Nanobody design against Trichomonas vaginalis profilin

The target is profilin from Trichomonas vaginalis.

Target sequence: MENILNEMIGKCAGAAIFSHTGIVWYTTPGFYTNTNEFRNFANVFVPNSKCVYDGISFQNQVYLTLSLSDEIYIGITNTSFAIMCKCKECIVFAYDENKITYDRLKQATVQLAQKIKENNLDSQDLGK

Starting nanobody, numbered sequentially along the chain: EVQLVESGGGLVQAGGSLRLSCAASGFTLSDSFDYWYRQAPGKEREWVAAINTFGRIIYADSVKGRFTISRDNSKNTVYLQMNSLKPEDTAVYYCNVIKLDSSDRIREYWGQGTQVTVSS

This is the structural model for those sequences.
């Protein structure tokens, strides 16, 4: 199975795809976090999410919530930002340590999530 | 026209207090992400406090327990209450606002800064 995140390599510091229960499906090379962070990421889009108010913890940094919609989460620090896009069966996560890349990385992350939804890659075949 | 104007700086003795204000015009702060930064002479600018679009707050360790950030949407103003001031708090303090425009693009605004001087 090809790594669907190849489109993200070189566009951000790292990206991942994980299930709505926090199980990791794919990461870019060198991406690291712990299992508790992925489980907390999965809770971003649940009703009454505490992440709206608490933000998320990623690599020992607190990202405070800039925006949360039904399908897109954006969090920032003083130097970095993180974007999550909700798909049917998974979540696409990307981050970078330079805010100047925000518009391009957000567009790339949203486009990857849309590709997953449109091609049924967000289904049993992707997660098998 | 978008402006951020800081005020409330000045000279204060160690142990004293100051309240900084950052008033926004040309846009609303109710859905913004707000930082206070400071820059001491000869040093890099550093963040001090942040308040997100939903009212969640973080502080740098050096000011935790002494400084309080808040936002008053009715006055379109962000505040930094600084208590128990120390000489090392001497710096120019800057307001920084981040928000998304209607196309979900980041817009970042900076004020011109206000001087805080803490004498021993």
């Amino acid at each position: 199975m090809e790594n669907i995140l190849n489109e993200m390599i070189g566009k951000c510091a790292g990206a991942a795809i994980f299930s709505h229960t926090g199980i990791v499906w794919y990461t870019t090379p060198g991406f690291y976090t712990n299992t508790n962070e992925f489980r907390n990421f999965a809770n971003v889009f649940v009703p009454n999410s505490k992440c709206v108010y608490d933000g998320i913890s990623f690599q020992n940094q607190v990202y405070l919530t800039l925006s949360l919609s039904d399908e897109i989460y954006i969090g920032i620090t003083n130097t970095s930002f993180a974007i999550m896009c909700k798909c049917k069966e998974c979540i696409v996560f990307a981050y970078d340590e330079n805010k100047i890349t925000y518009d391009r990385l957000k567009q790339a992350t949203v486009q990857l999530a849309q590709k997953i939804k449109e091609n049924n890659l967000d289904s049993q075949d992707l997660g098998k | 026209e978008v402006q951020l104007v800081e005020s409330g700086g000045g000279l204060v003795q160690a142990g004293g207090s100051l309240r900084l204000s950052c008033a926004a015009s040309g846009f609303t702060l109710s859905d913004s992400f707000d930082y206070w930064y400071r820059q001491a002479p000869g040093k890099e600018r550093e963040w001090v406090a942040a308040i997100n679009t939903f009212g969640r707050i973080i502080y740098a360790d050096s000011v935790k327990g002494r400084f309080t950030i808040s936002r008053d949407n009715s006055k379109n103003t962000v505040y930094l209450q600084m208590n128990s001031l120390k000489p090392e708090d001497t710096a120019v303090y800057y307001c920084n606002v981040i928000k998304l425009d209607s196309s979900d693009r980041i817009r970042e605004y900076w004020g011109q800064g206000t001087q805080v001087t803490v004498s021993s």

All structures and outcomes described here are computed predictions, and none has been measured experimentally.

The first step swaps L100Y in the binder's CDR3, and predicted affinity decreases sharply. In the starting design, L100 rests against target L66 and Y102. With tyrosine, the model cannot place the binder reliably, so there are no new contacts to compare. A long, rigid ring may simply not fit where leucine does. The starting design remains the parent, the best design so far and the basis for the next swap.

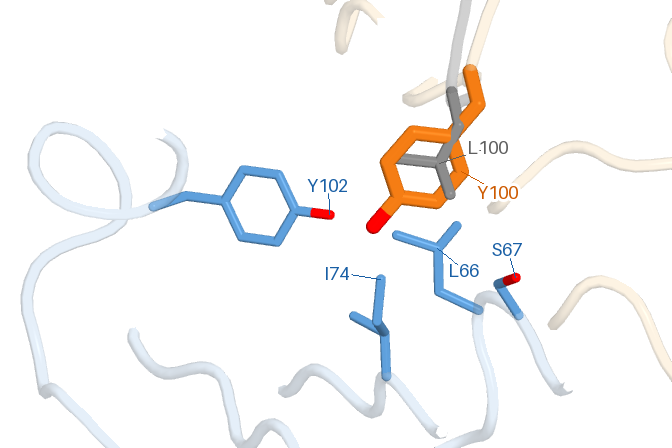
L100Y, laid onto the parent's pose near target L66, S67, I74 and Y102, with the old side chain in gray, the new one in orange and target residues in blue. Only one of the repeated predictions is pictured each time, with dashes for its possible hydrogen bonds; the description keeps to bonds found in a majority of the models.

Next, F54R in CDR2 ranks worse than the parent. The binder's F54 lies against target V52, Y53 and T65, a largely nonpolar surface, while the arginine variant has no dependable pose. A flexible, charged side chain is probably a poor substitute for a flat ring here, and the swap is dropped.

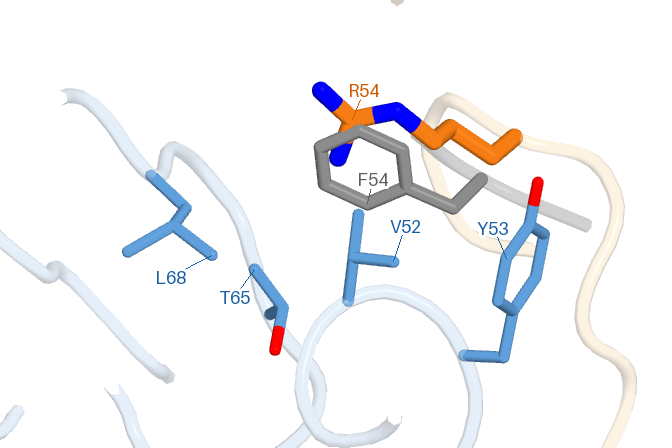
F54R beside target V52, Y53, T65 and L68.

F33Y+I58Q, which alters CDR1 and CDR2 together, is far inferior by the score. In the parent, binder F33 covers target L64, L66 and I76, and binder I58 also meets L64. Both swaps bring polar groups to this hydrophobic strand surface, and the predicted pose becomes uncertain. The loss cannot be assigned to either swap from this step, and neither is kept.

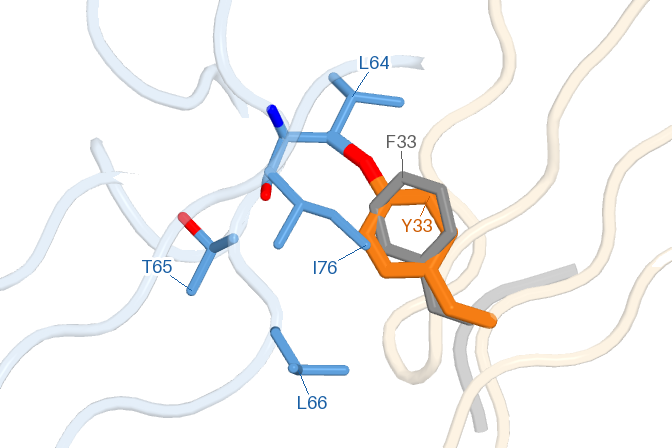
F33Y, one swap of the pair, with target L64, T65, L66 and I76.

With F33M+R56Y, predicted affinity is essentially unchanged. Methionine reaches the same target residues as phenylalanine, L64, L66 and I76, and binder Y56 touches target D54 as well as Y53. Elsewhere, binder Y37 meets target N78, binder I106 meets target L66, and binder N52 gains a hydrogen bond to the backbone of target V52. However, binder Y35 loses its bonds to the target backbone at T77 and N78, and binder T53 loses its bond at T65. The gains and losses may offset each other. The parent stays.

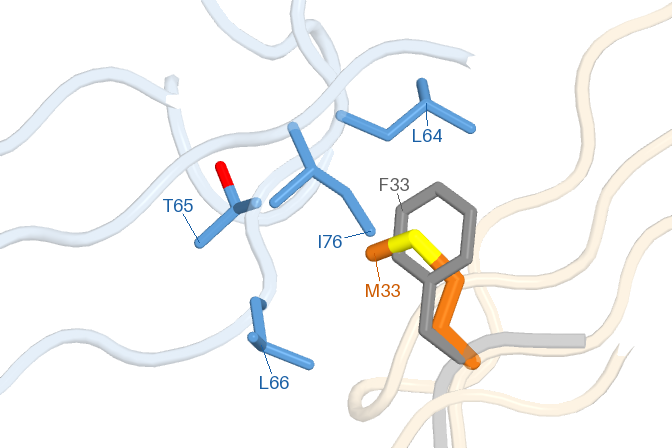
F33M among target L64, T65, L66 and I76.

The following step, N52S in CDR2, gives a large increase in predicted affinity. Asparagine touches target L64 and T65 and hydrogen bonds to the T65 backbone. Serine keeps only the L64 contact, but binder F33 now reaches target T65. The smaller residue may let its neighbors settle against the strand, which would be worth more than the lost hydrogen bond. This design becomes the parent.

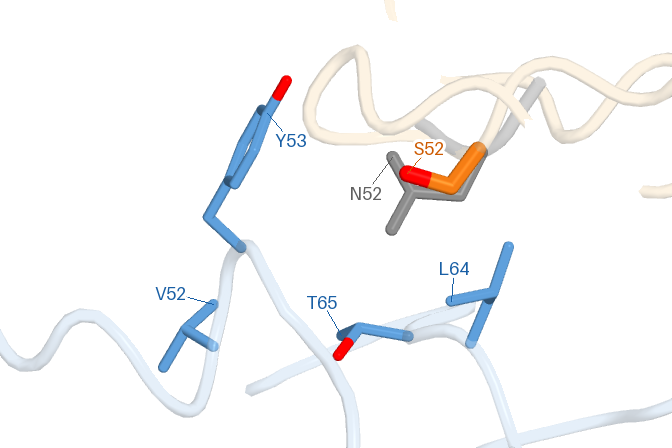
N52S near target V52, Y53, L64 and T65.

I58Y in CDR2 ranks far worse. Isoleucine sits against target L64, and the tyrosine variant yields no pose that can be trusted. The glutamine tried earlier was also part of an unsettled design, so a compact aliphatic side chain seems to suit this spot. I58 is retained.

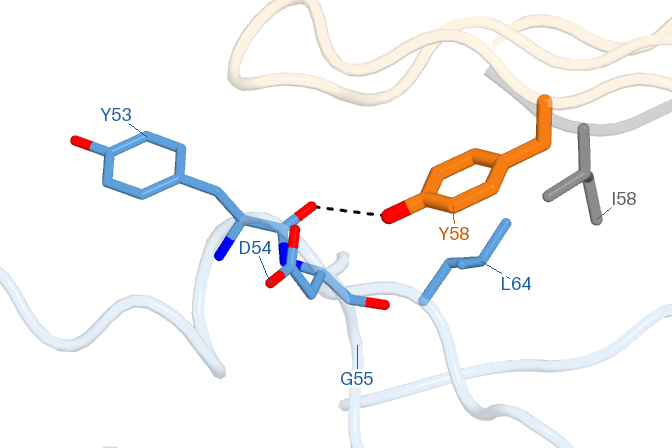
I58Y with target Y53, D54, G55 and L64.

For I106L in CDR3, predicted affinity is higher. Isoleucine contacts target L66 and Y102. Leucine keeps Y102, gives up L66 and reaches K99, while its backbone forms a hydrogen bond with target D103. Moving the side chain's branch point outward may help the loop lie along this target helix. The parent now carries N52S+I106L.

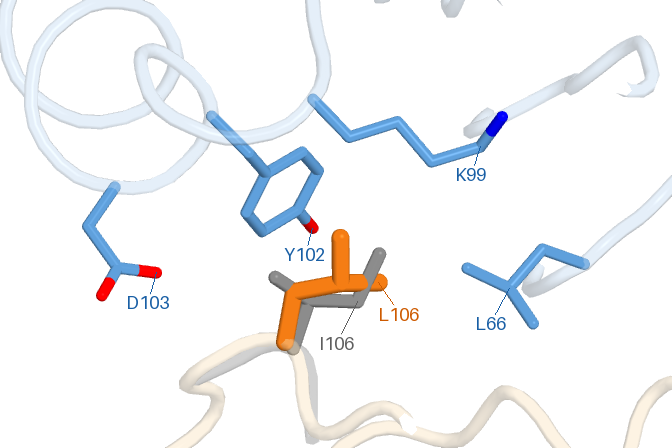
I106L alongside target L66, K99, Y102 and D103.

Swapping F54I lowers predicted affinity substantially. In the current parent, binder F54 touches target V52 and T65, whereas isoleucine touches V52 and Y53. Binder F33 also loses target T65, and binder T53 loses its hydrogen bond to the target L66 backbone. Hydrophobicity alone is evidently not enough, and the ring may help hold the surrounding residues against the strand. The swap is discarded.

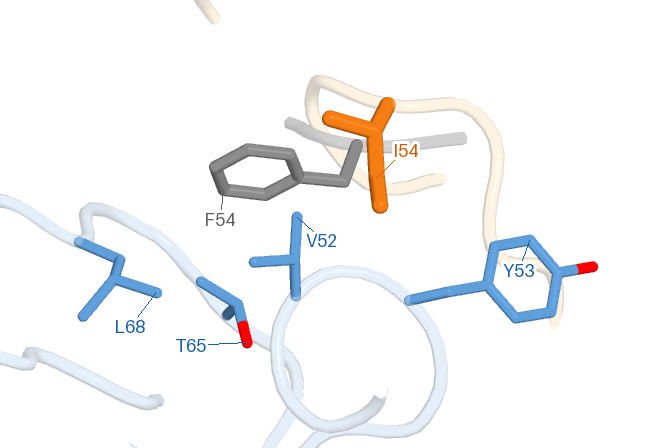
F54I next to target V52, Y53, T65 and L68.

The pair Y35F+S52T is much inferior to the parent by the score. Binder Y35 in CDR1 lies against target N78 and hydrogen bonds to the backbone of T77 and N78. Phenylalanine lacks the hydroxyl and makes no lasting contact, and binder framework residue W47 also leaves N78. Threonine at 52 touches target L64 just as serine does. Binder F54 gains target S67 and binder R56 bonds to the target D54 backbone, without making up the deficit. Release of the N78 loop is a plausible cause, but the swaps are not separated, and neither carries forward.

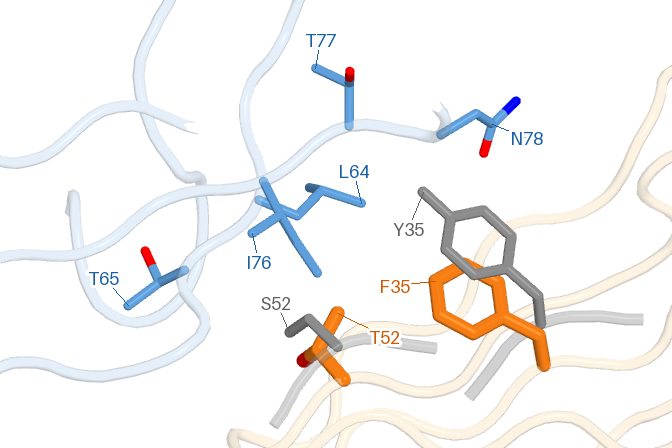
Y35F+S52T with target L64, T65, I76, T77 and N78.

Under F54I+I98V, predicted affinity drops steeply. Isoleucine at 54 again trades target T65 for Y53. In CDR3, I98 lies against target I76 and K99, which the shorter valine only grazes. The binder shifts: its Y37 meets target N78 and its R56 bonds to the target Y53 backbone, but its S52 leaves L64, and its Y35 and T53 lose their bonds to the backbone at N78 and L66, respectively. F54I is already costly alone, so the effect of I98V remains unclear. The parent is unchanged.

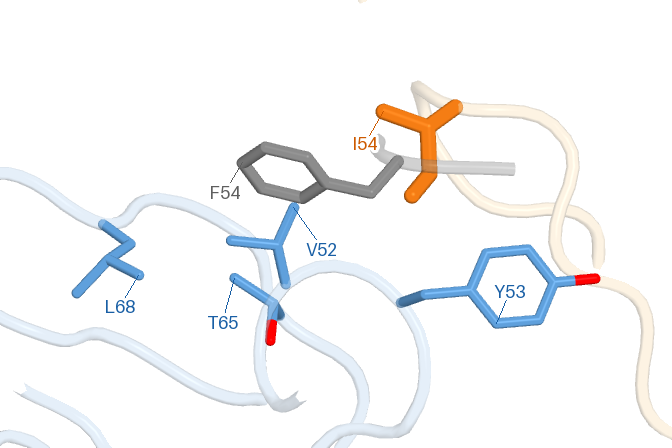
F54I, one swap of the pair, near target V52, Y53, T65 and L68.

F33Y, this time by itself, ranks worse. Phenylalanine spans target L64, T65, L66 and I76, while tyrosine holds only L64 and I76. The added hydroxyl finds no hydrogen bond partner on the target and may push the ring off part of the hydrophobic patch. The parent keeps F33.

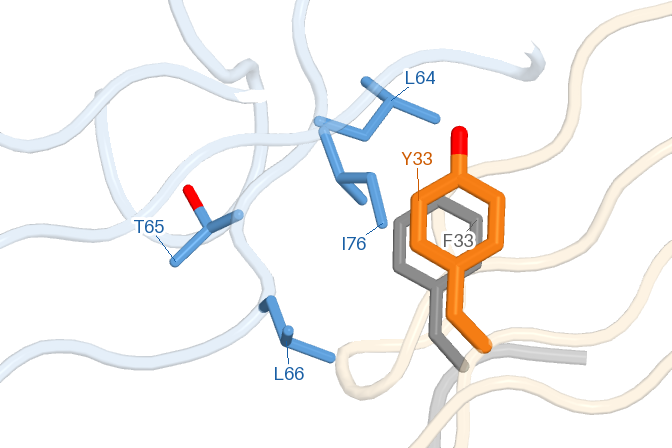
F33Y against target L64, T65, L66 and I76.

With F54S, predicted affinity is much lower. Serine touches target V52 and Y53 and hydrogen bonds to the V52 backbone, but lacks the ring's contact with T65. Binder T53 moves its hydrogen bond from the target backbone at L66 to T65, and binder R56 gains one at D54. These polar contacts apparently cannot replace the ring. Arginine, isoleucine and serine all fall short of phenylalanine, which stays.

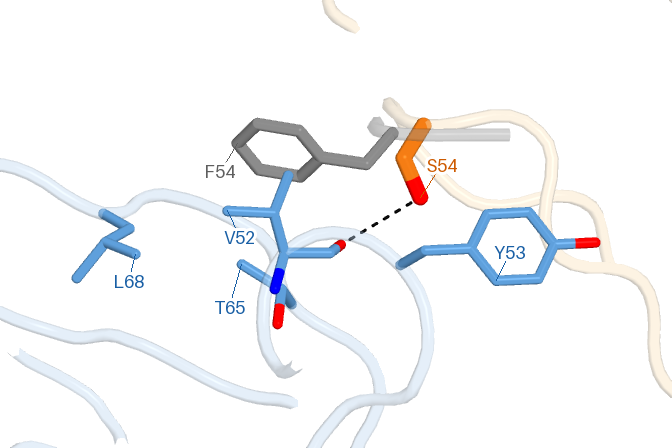
F54S beside target V52, Y53, T65 and L68.

T53L in CDR2 brings a large decrease in predicted affinity. The binder's threonine both touches target L66 and hydrogen bonds to its backbone, and leucine keeps only the nonpolar contact. The missing bond, the greater bulk or the different branching could be responsible, and this step does not distinguish them. The swap is not kept.

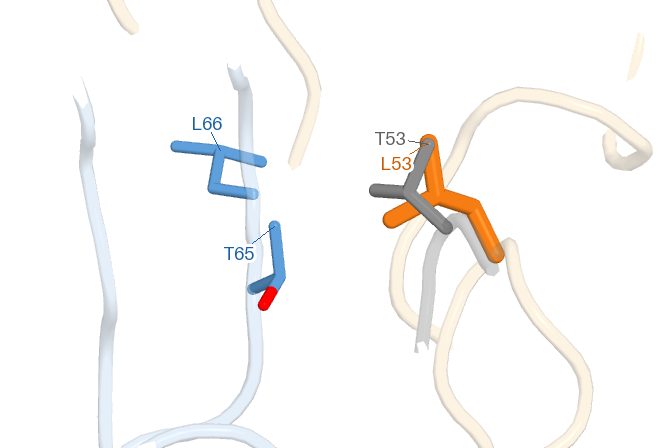
T53L at target T65 and L66.

The combination T53N+D104K also ranks far below the parent. Asparagine preserves the hydrogen bond to the target L66 backbone but no longer rests against that residue. In CDR3, D104 forms a salt bridge with target K106. Lysine puts like charges near each other and only brushes target Y102 and K106. Binder Y35 also loses its bond to the target N78 backbone. Either swap could be costly, and both are dropped.

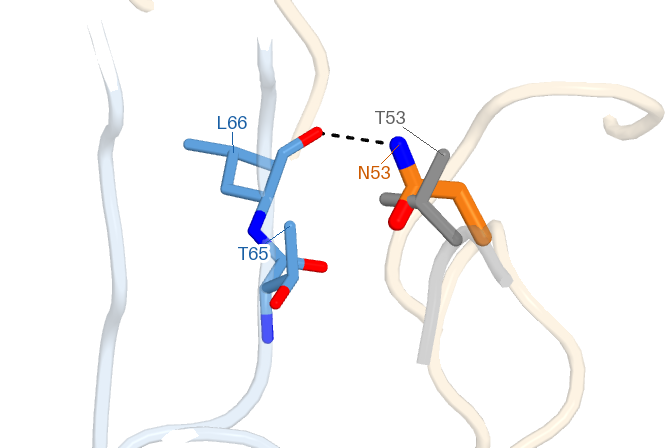
T53N, one swap of the pair, at target T65 and L66.

F33V+T53V is superior by the score and becomes the parent. Binder V33 retains target L64, L66 and I76 while giving up T65. Binder V53 stays against target L66 without threonine's hydrogen bond. Nearby, binder F54 regains target Y53, the backbone of binder G55 bonds to that same residue, and binder R56 forms a salt bridge with target D54. Binder L106 loses its backbone bond to target D103. The smaller side chain at 33 may let CDR2 settle closer to the target helix, though neither swap can be credited alone. Since valine is close to threonine in shape, the result suggests that leucine's trouble at 53 lies more in its bulk or branching than in the missing bond.

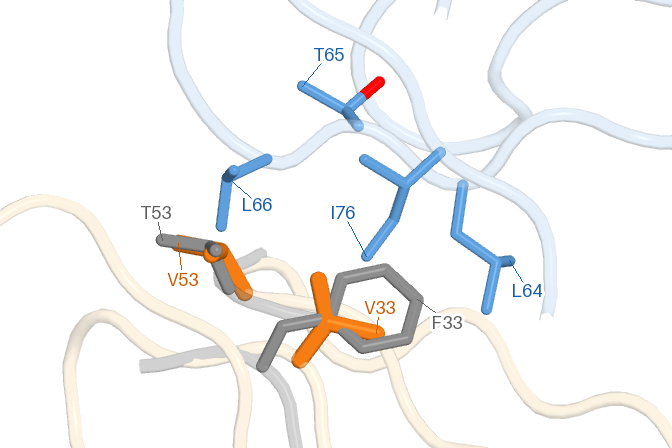
F33V+T53V with target L64, T65, L66 and I76.

The best design overall carries F33V+N52S+T53V+I106L. It ranks far better than the start, and its interface is predicted with confidence.

Final sequence: EVQLVESGGGLVQAGGSLRLSCAASGFTLSDSVDYWYRQAPGKEREWVAAISVFGRIIYADSVKGRFTISRDNSKNTVYLQMNSLKPEDTAVYYCNVIKLDSSDRLREYWGQGTQVTVSS

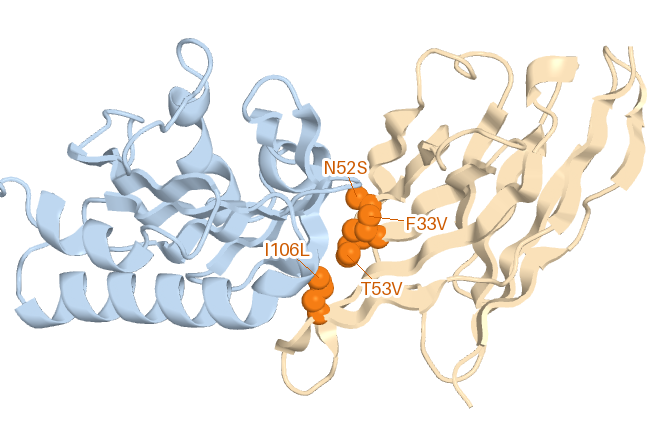
The whole final complex, with the target in pale blue, the binder in pale orange and the side chains that differ from the start as orange spheres.

On this target, the predictions favor compact nonpolar side chains over the strand residues L64, L66 and I76, supplied by binder V33, V53, I58, I98 and L100, together with a small serine at binder 52. They favor phenylalanine at binder 54 against target V52, Y53 and T65, and leucine at binder 106 against target K99 and Y102. Around this core, the best design holds the target's T77 and N78 backbone through binder Y35, with binder W47 against N78. It also pairs binder R56, D104 and R105 with target D54, K106 and D103, respectively, although these polar contacts are not tested in isolation.

The predictions argue against tyrosine at binder 33, 58 or 100, leucine at 53, and arginine, isoleucine or serine at 54. On the weaker evidence of paired swaps, they also discourage removing the Y35 hydroxyl or reversing the charge at 104. Across these steps, a close fit appears to matter more than preserving every hydrogen bond.